# Fitting a Helical Minibinder to an ArsR-Type Domain

A surface that mixes arginines with nonpolar side chains poses a chemical problem: a binder must cover the greasy patches without stranding charged groups away from water. The target here, a bacterial HTH arsR-type domain-containing protein, presented such a surface to a 93-residue minibinder. Every structure and binding outcome below came from computation rather than experiment.

Target sequence: MKYPSLPHAHDVQADLESIESGLCQAERFETVAELFKQLSDTTRLRIFWLLCHTEQCVINISALMEMSSPAVSHHLRVLRSCGLIVSRREGKEVYYRAADNPQAQLLHKTTEQVMAIACPE

Starting binder sequence: GRAEIERLARELLDAAREALRISRDPGSSRRERYSAYDIVIFFFSQLSRAVGGAPAELDAALDQSYADDDAEAMLAVAERHVRLVREQLRRER

Folding the sequences together gives this model.
Amino acid sequence: MKYPSLPHAHDVQADLESIESGLCQAERFETVAELFKQLSDTTRLRIFWLLCHTEQCVINISALMEMSSPAVSHHLRVLRSCGLIVSRREGKEVYYRAADNPQAQLLHKTTEQVMAIACPE
Amino acid sequence: GRAEIERLARELLDAAREALRISRDPGSSRRERYSAYDIVIFFFSQLSRAVGGAPAELDAALDQSYADDDAEAMLAVAERHVRLVREQLRRER
């Protein structure tokens, strides 16, 4: 692959071939962007963060978040659909927690680190 | 596979029918009804994952039935999901 002709004449030594190849993987960027979009909602981010620290049923999440169970249930279905949380049934109860996968772990750590930087108290 | 999908379909319908029975019991509490609905959601989600997703209209209808405390609507949504899944399995044979 040849270096692209850029609008400004720059003496660039970056690996433009690798950069251009990466940009052509649009589906990979769409996947990542969708994941960030799911956590751009403040309420959903707070629910995800809560579930990174504890396992809870809908009624308890509703109490902790001061939200209706239907509103909580909707956010849980969204988080589950993108693989960030899992559910398990025990008797008559369903419990949710953050998934134990690298994606969920990274986003949890990122959330806390960004909070520490942006909100240092 | 096919056997696991049929199992999940049966579990979903059983959960939805149980939620309806609970909702019709005058002694049932709101907590008991919503616990039953949570089990319906659990199996609906498991079945959806096994077959690559559910139509967006069914997802919205499920959310609405939950918000409305409407076990009859929830059973209808579950039945429709199972019907579509079984039709899909038939086409893949």

In the starting model, binder helix 2 ran across the target's strands and neighbouring helices, while binder helix 3 lay against the target helix bearing P70, H74 and R77. Each variant was compared with the reference, the best design up to that point, which was initially the starting binder.

## The strand surface and its flanking helices

Swapped into the reference together, F42E and A67K greatly impaired predicted binding. Binder F42 had rested against target S87, R88, R89 and V94, and binder A67 against target P70. The variant could not be placed reliably on the target. Putting charges into these contacts was probably costly, although neither swap was tested alone.

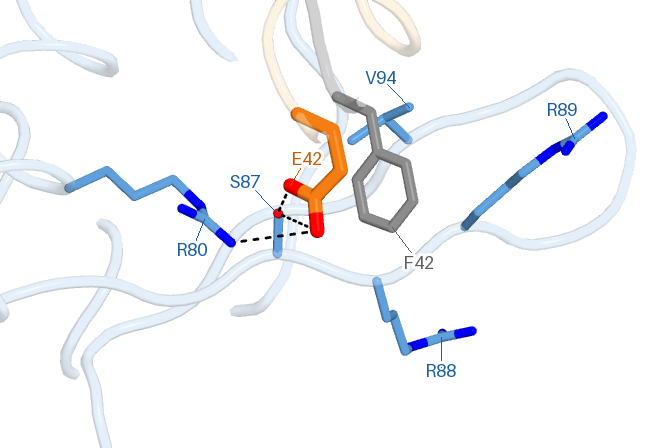
The F42E swap beside target R80, S87, R88, R89 and V94, with the old side chain gray, the new one orange and target residues blue. Here and below, any dashes link polar atoms that lie close in one sampled model; the text counts only contacts that most of the models share.

The predicted outcome of D63H was a large loss of binding. From helix 3, binder D63 had formed a hydrogen bond with target H74 and a salt bridge with target R77. With histidine, no dependable binding arrangement emerged. A mostly neutral ring presumably could not replace a carboxylate between these partners.

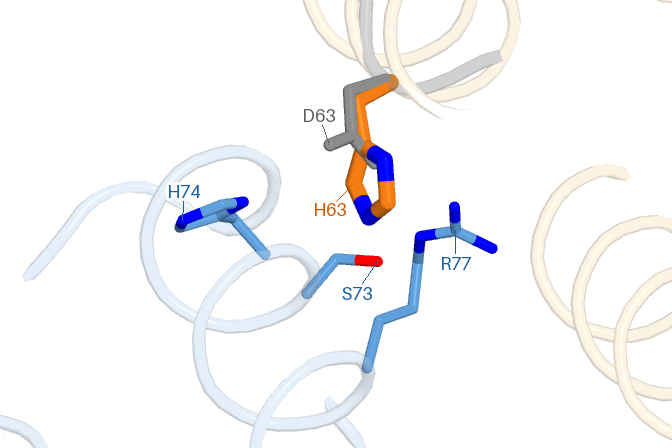
D63H laid onto the reference pose, with target S73, H74 and R77.

Against the target, R31D made for a worse predicted binder. On helix 2, binder R31 had leaned on target I59, which aspartate scarcely reached. Arginine's long hydrocarbon stem may have suited this nonpolar neighbour better than a short acid did.

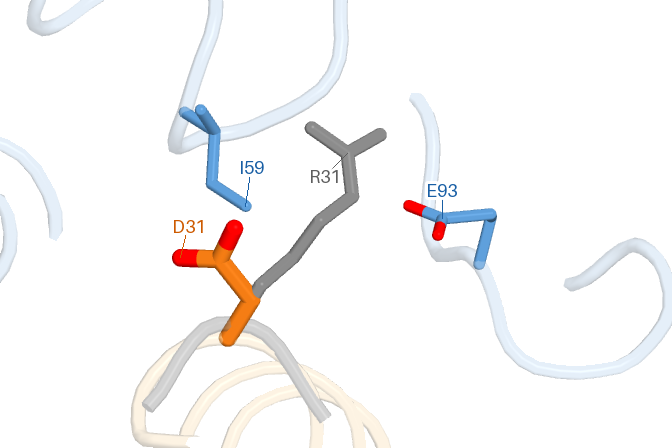
R31D near target I59 and E93.

Relative to the reference, D63W made the modelled interaction much weaker. Tryptophan removed the carboxylate that had engaged target H74 and R77, and the binder's placement became uncertain. Together with D63H, this suggested that ring surface was no substitute for a compact negative charge here.

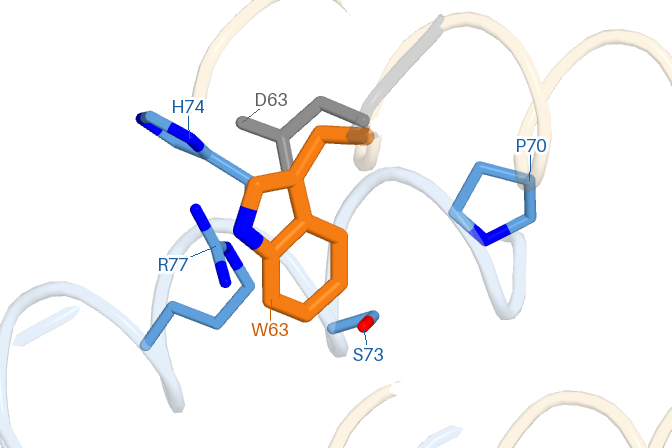
D63W superimposed on the reference pose, with target P70, S73, H74 and R77.

## Around the target's arginines

In the variant carrying F43Y and D59N, predicted recognition of the target was better. On helix 2, binder F43 had simply lain against target R89, whereas tyrosine formed a hydrogen bond with it. On helix 3, binder D59 had made a salt bridge with target R77; asparagine instead nestled against that arginine and hydrogen-bonded to it, partly through backbone. Either swap could have supplied the gain, and both were carried into the new reference.

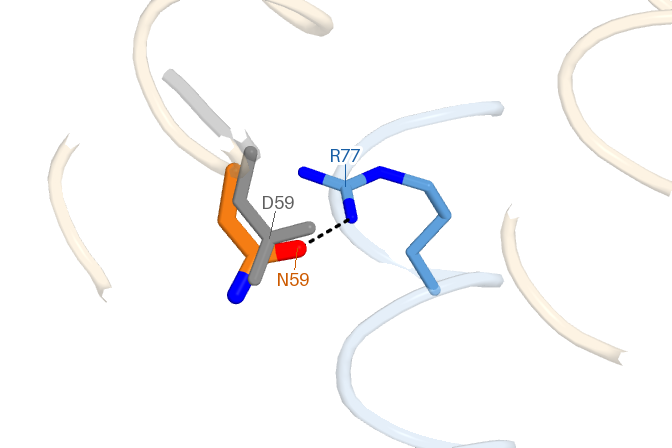
D59N beside target R77.

Introduced together, Y34R and I41L severely impaired predicted binding. Both sat on binder helix 2, where position 34 met target P70 and position 41 met target R77, before and after the swaps. The contacts therefore did not explain the loss. An added positive charge near a basic surface was one possible cause, but leucine's different branching could not be excluded.

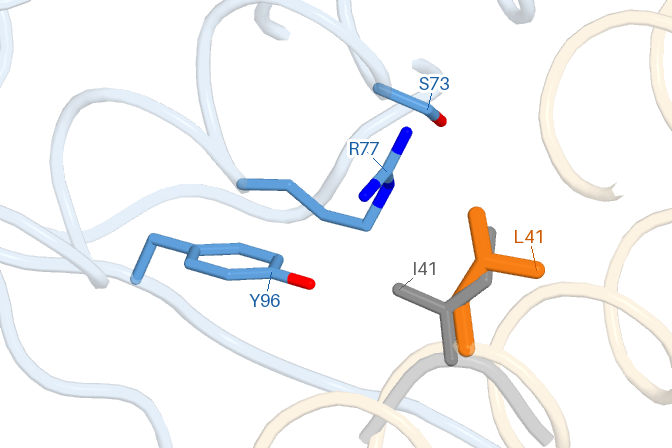
I41L among target S73, R77 and Y96.

The computed outcome of F42D with N59V was a large loss of binding. The first swap took the binder's aromatic ring off the target's strands, and the second removed its amide beside target R77. No trustworthy complex resulted. As with F42E, an acid may have been a poor replacement for the ring, but a second swap again shared the suspicion.

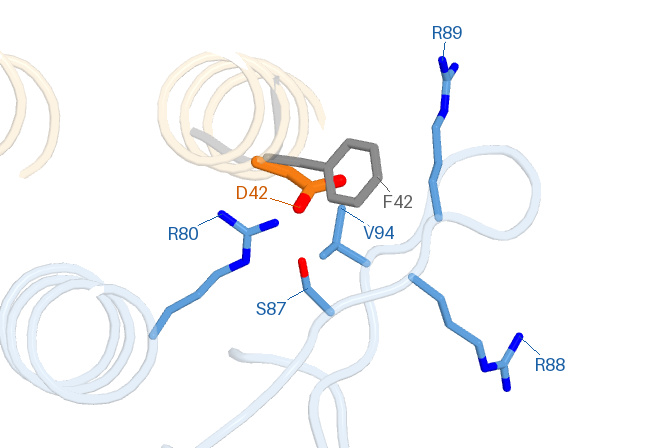
F42D laid onto the reference pose, with target R80, S87, R88, R89 and V94.

S45Y made for an essentially unchanged predicted binder and was not retained. Serine and tyrosine at this helix 2 position both contacted target R80. Around target R77, binder D63 gained a close contact, while binder I41 lost its contact and N59 its hydrogen bonds. The site apparently accommodated bulk without profiting from it.

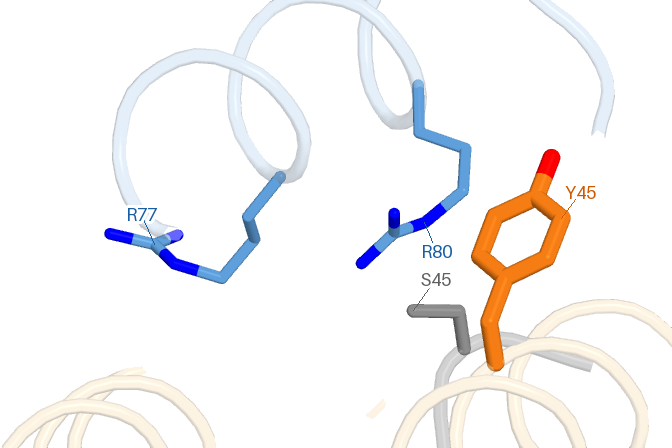
S45Y beside target R77 and R80.

Relative to the reference, F44Y with N59Y made the predicted interaction weaker. Binder position 44 had no lasting target contact with either ring. Binder Y59 still lay against target R77 but lacked asparagine's hydrogen bonds. Binder Y34 also lost touch with target P70, and binder I41 and L62 with R77, although binder S45 gained a hydrogen bond to target R80. Because S45Y had shed the N59 hydrogen bonds without evident cost, this wider loosening may have contributed.

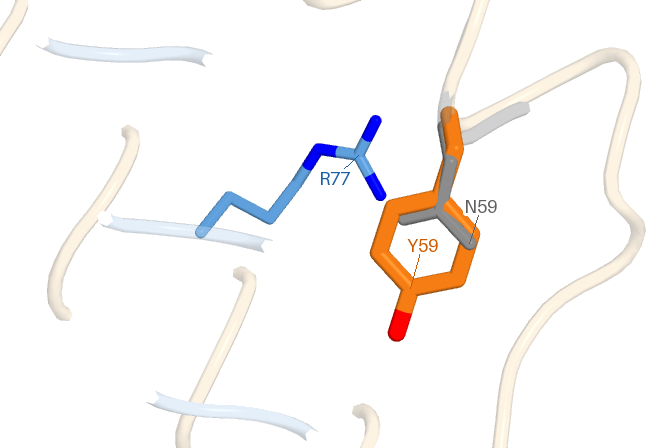
N59Y next to target R77.

## Helix 2 across the strands

In the D38F variant, predicted recognition was far poorer. Binder D38 had sat against target V58 and V94, nonpolar neighbours that might seem to invite phenylalanine. Yet the variant found no convincing fit, possibly because the space was too small for a ring.

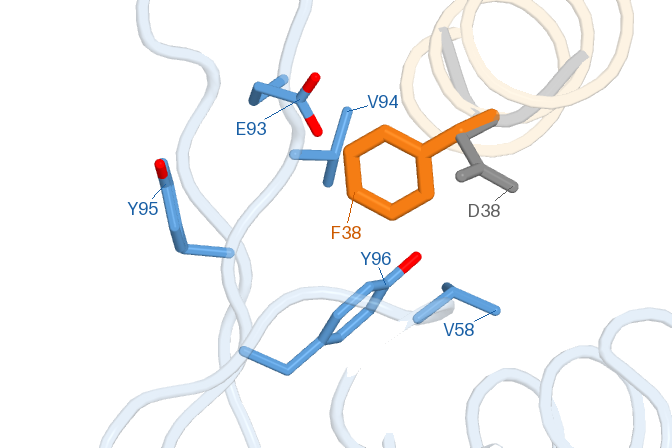
D38F overlaid on the reference pose, with target V58, E93, V94, Y95 and Y96.

Swapped into the reference, Y43I impaired predicted binding. Binder Y43 had hydrogen-bonded to target R89, which isoleucine only grazed, and a new hydrogen bond from binder S45 to target R80 did not compensate. Both phenylalanine and tyrosine had reached R89, so the ring's length, as well as the hydroxyl, may have mattered.

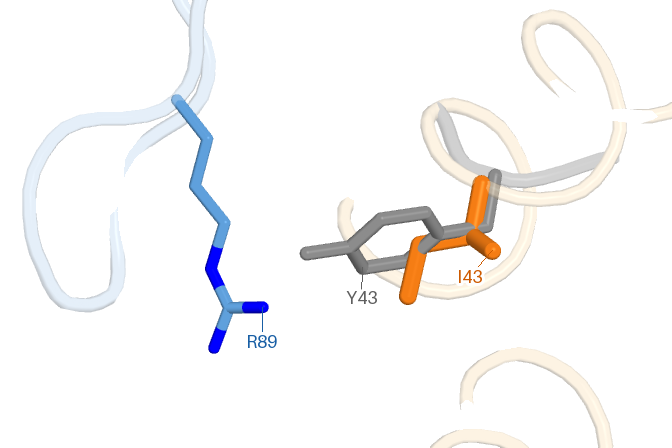
Y43I beside target R89.

## The target helix from S69 to R80

The predicted outcome of R49N was an improvement in binding, and this variant became the reference. On helix 2, binder R49 had only brushed target R80 and G83. Asparagine remained in marginal contact with R80, while binder A67 lost its contact with target P70. No new bond explained the gain, but removing a positive charge near R80 plausibly eased repulsion.

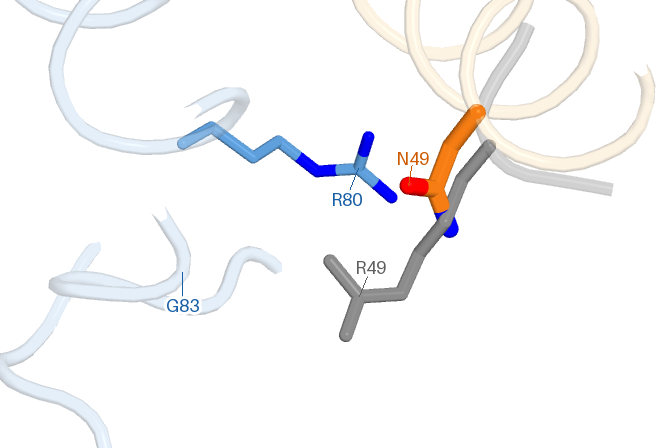
R49N near target R80 and G83.

Together, D38V and D63W made for a far worse predicted binder. In the reference, binder D38 touched target V58, and binder D63 engaged target H74 and R77; the variant had no reliable placement. D63W alone had been highly damaging earlier, so this result said little about valine at position 38.

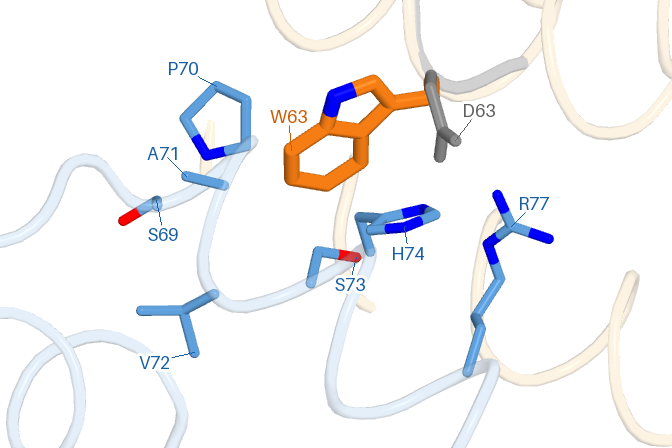
D63W laid onto the reference pose, with target S69 through H74 and R77.

Relative to the reference, S45D made the modelled interaction stronger. Binder S45 had contacted target R80 and made a backbone hydrogen bond with it. Aspartate stayed against R80 and formed salt bridges with both it and target R77. Since tyrosine had brought no benefit here, charge was the likely advantage. Elsewhere, binder S35 gained a hydrogen bond to target E93, and binder Y43 settled against target R89. Less favourably, binder D38 came near the like charge of E93, and binder L62 left R77. This variant became the reference.

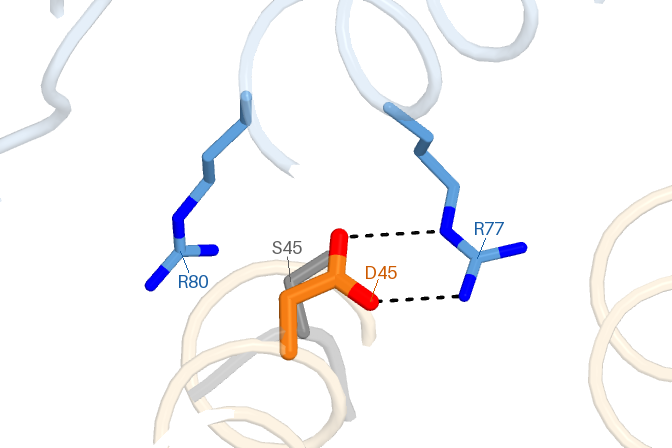
S45D with target R77 and R80.

In the I41M variant, predicted recognition was about the same. Binder I41 had rested on target R77, whereas methionine only skimmed target S73 and R77. Binder D45 gained close contact with R77, perhaps offsetting the difference. The reference kept isoleucine.

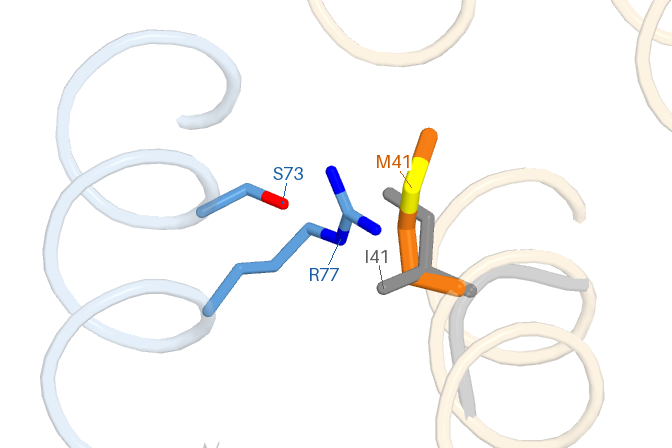
I41M beside target S73 and R77.

Swapped into the reference, Y34G did not appreciably alter predicted binding and was not carried forward. Binder Y34 had covered target S69 and P70, while glycine made no persistent contact. Binder R31 also lost a salt bridge to target E93, and binder D45 drew against target R77. The ring thus appeared dispensable despite touching the target.

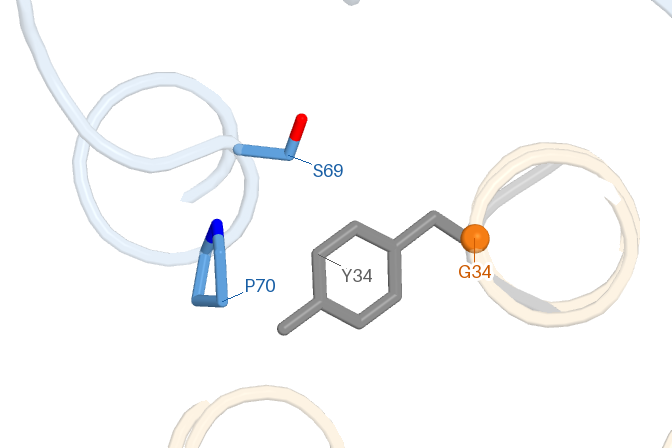
Y34G near target S69 and P70.

## The whole interface

The best design overall combined F43Y, S45D, R49N and D59N. It was predicted to bind far better than the starting binder, with a confidently modelled interface.

Final binder sequence: GRAEIERLARELLDAAREALRISRDPGSSRRERYSAYDIVIFYFDQLSNAVGGAPAELNAALDQSYADDDAEAMLAVAERHVRLVREQLRRER

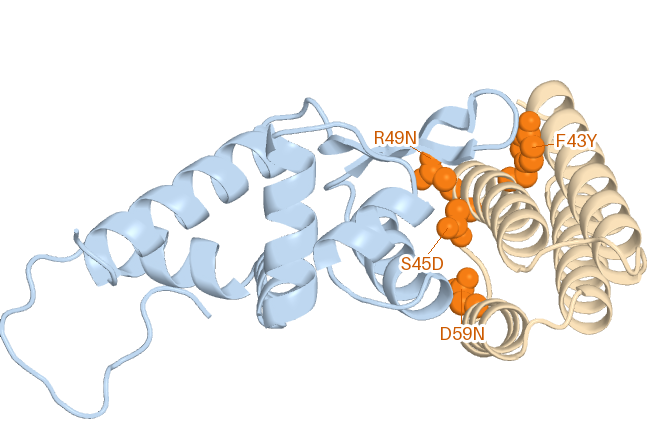
The final complex, with the target pale blue, the binder pale orange and side chains that differ from the start shown as orange spheres.

The predictions favoured compact acids at binder position 63, facing target H74 and R77, and at position 45, bridging target R77 and R80. Acids were not required everywhere: neutral asparagine served at binder position 59, although its benefit was never separated from that of F43Y. Across the target's strands, the favoured binder residues were aromatic, with F42 covering the surface and Y43 hydrogen-bonding to target R89. The models also preferred arginine to aspartate at binder position 31, and asparagine to arginine at 49. Binder Y66 lay against target S69, P70 and S73 but was never varied.

The predictions argued against rings at binder positions 38 and 63, isoleucine at 43 and, less certainly, acids at 42. Positions 34 and 41 tolerated glycine and methionine respectively, but not the pairing of arginine and leucine. Overall, they favoured a binder that set aromatic rings on the target's strands, met its helical arginines with well-placed carboxylates and kept positive charge away from target R80.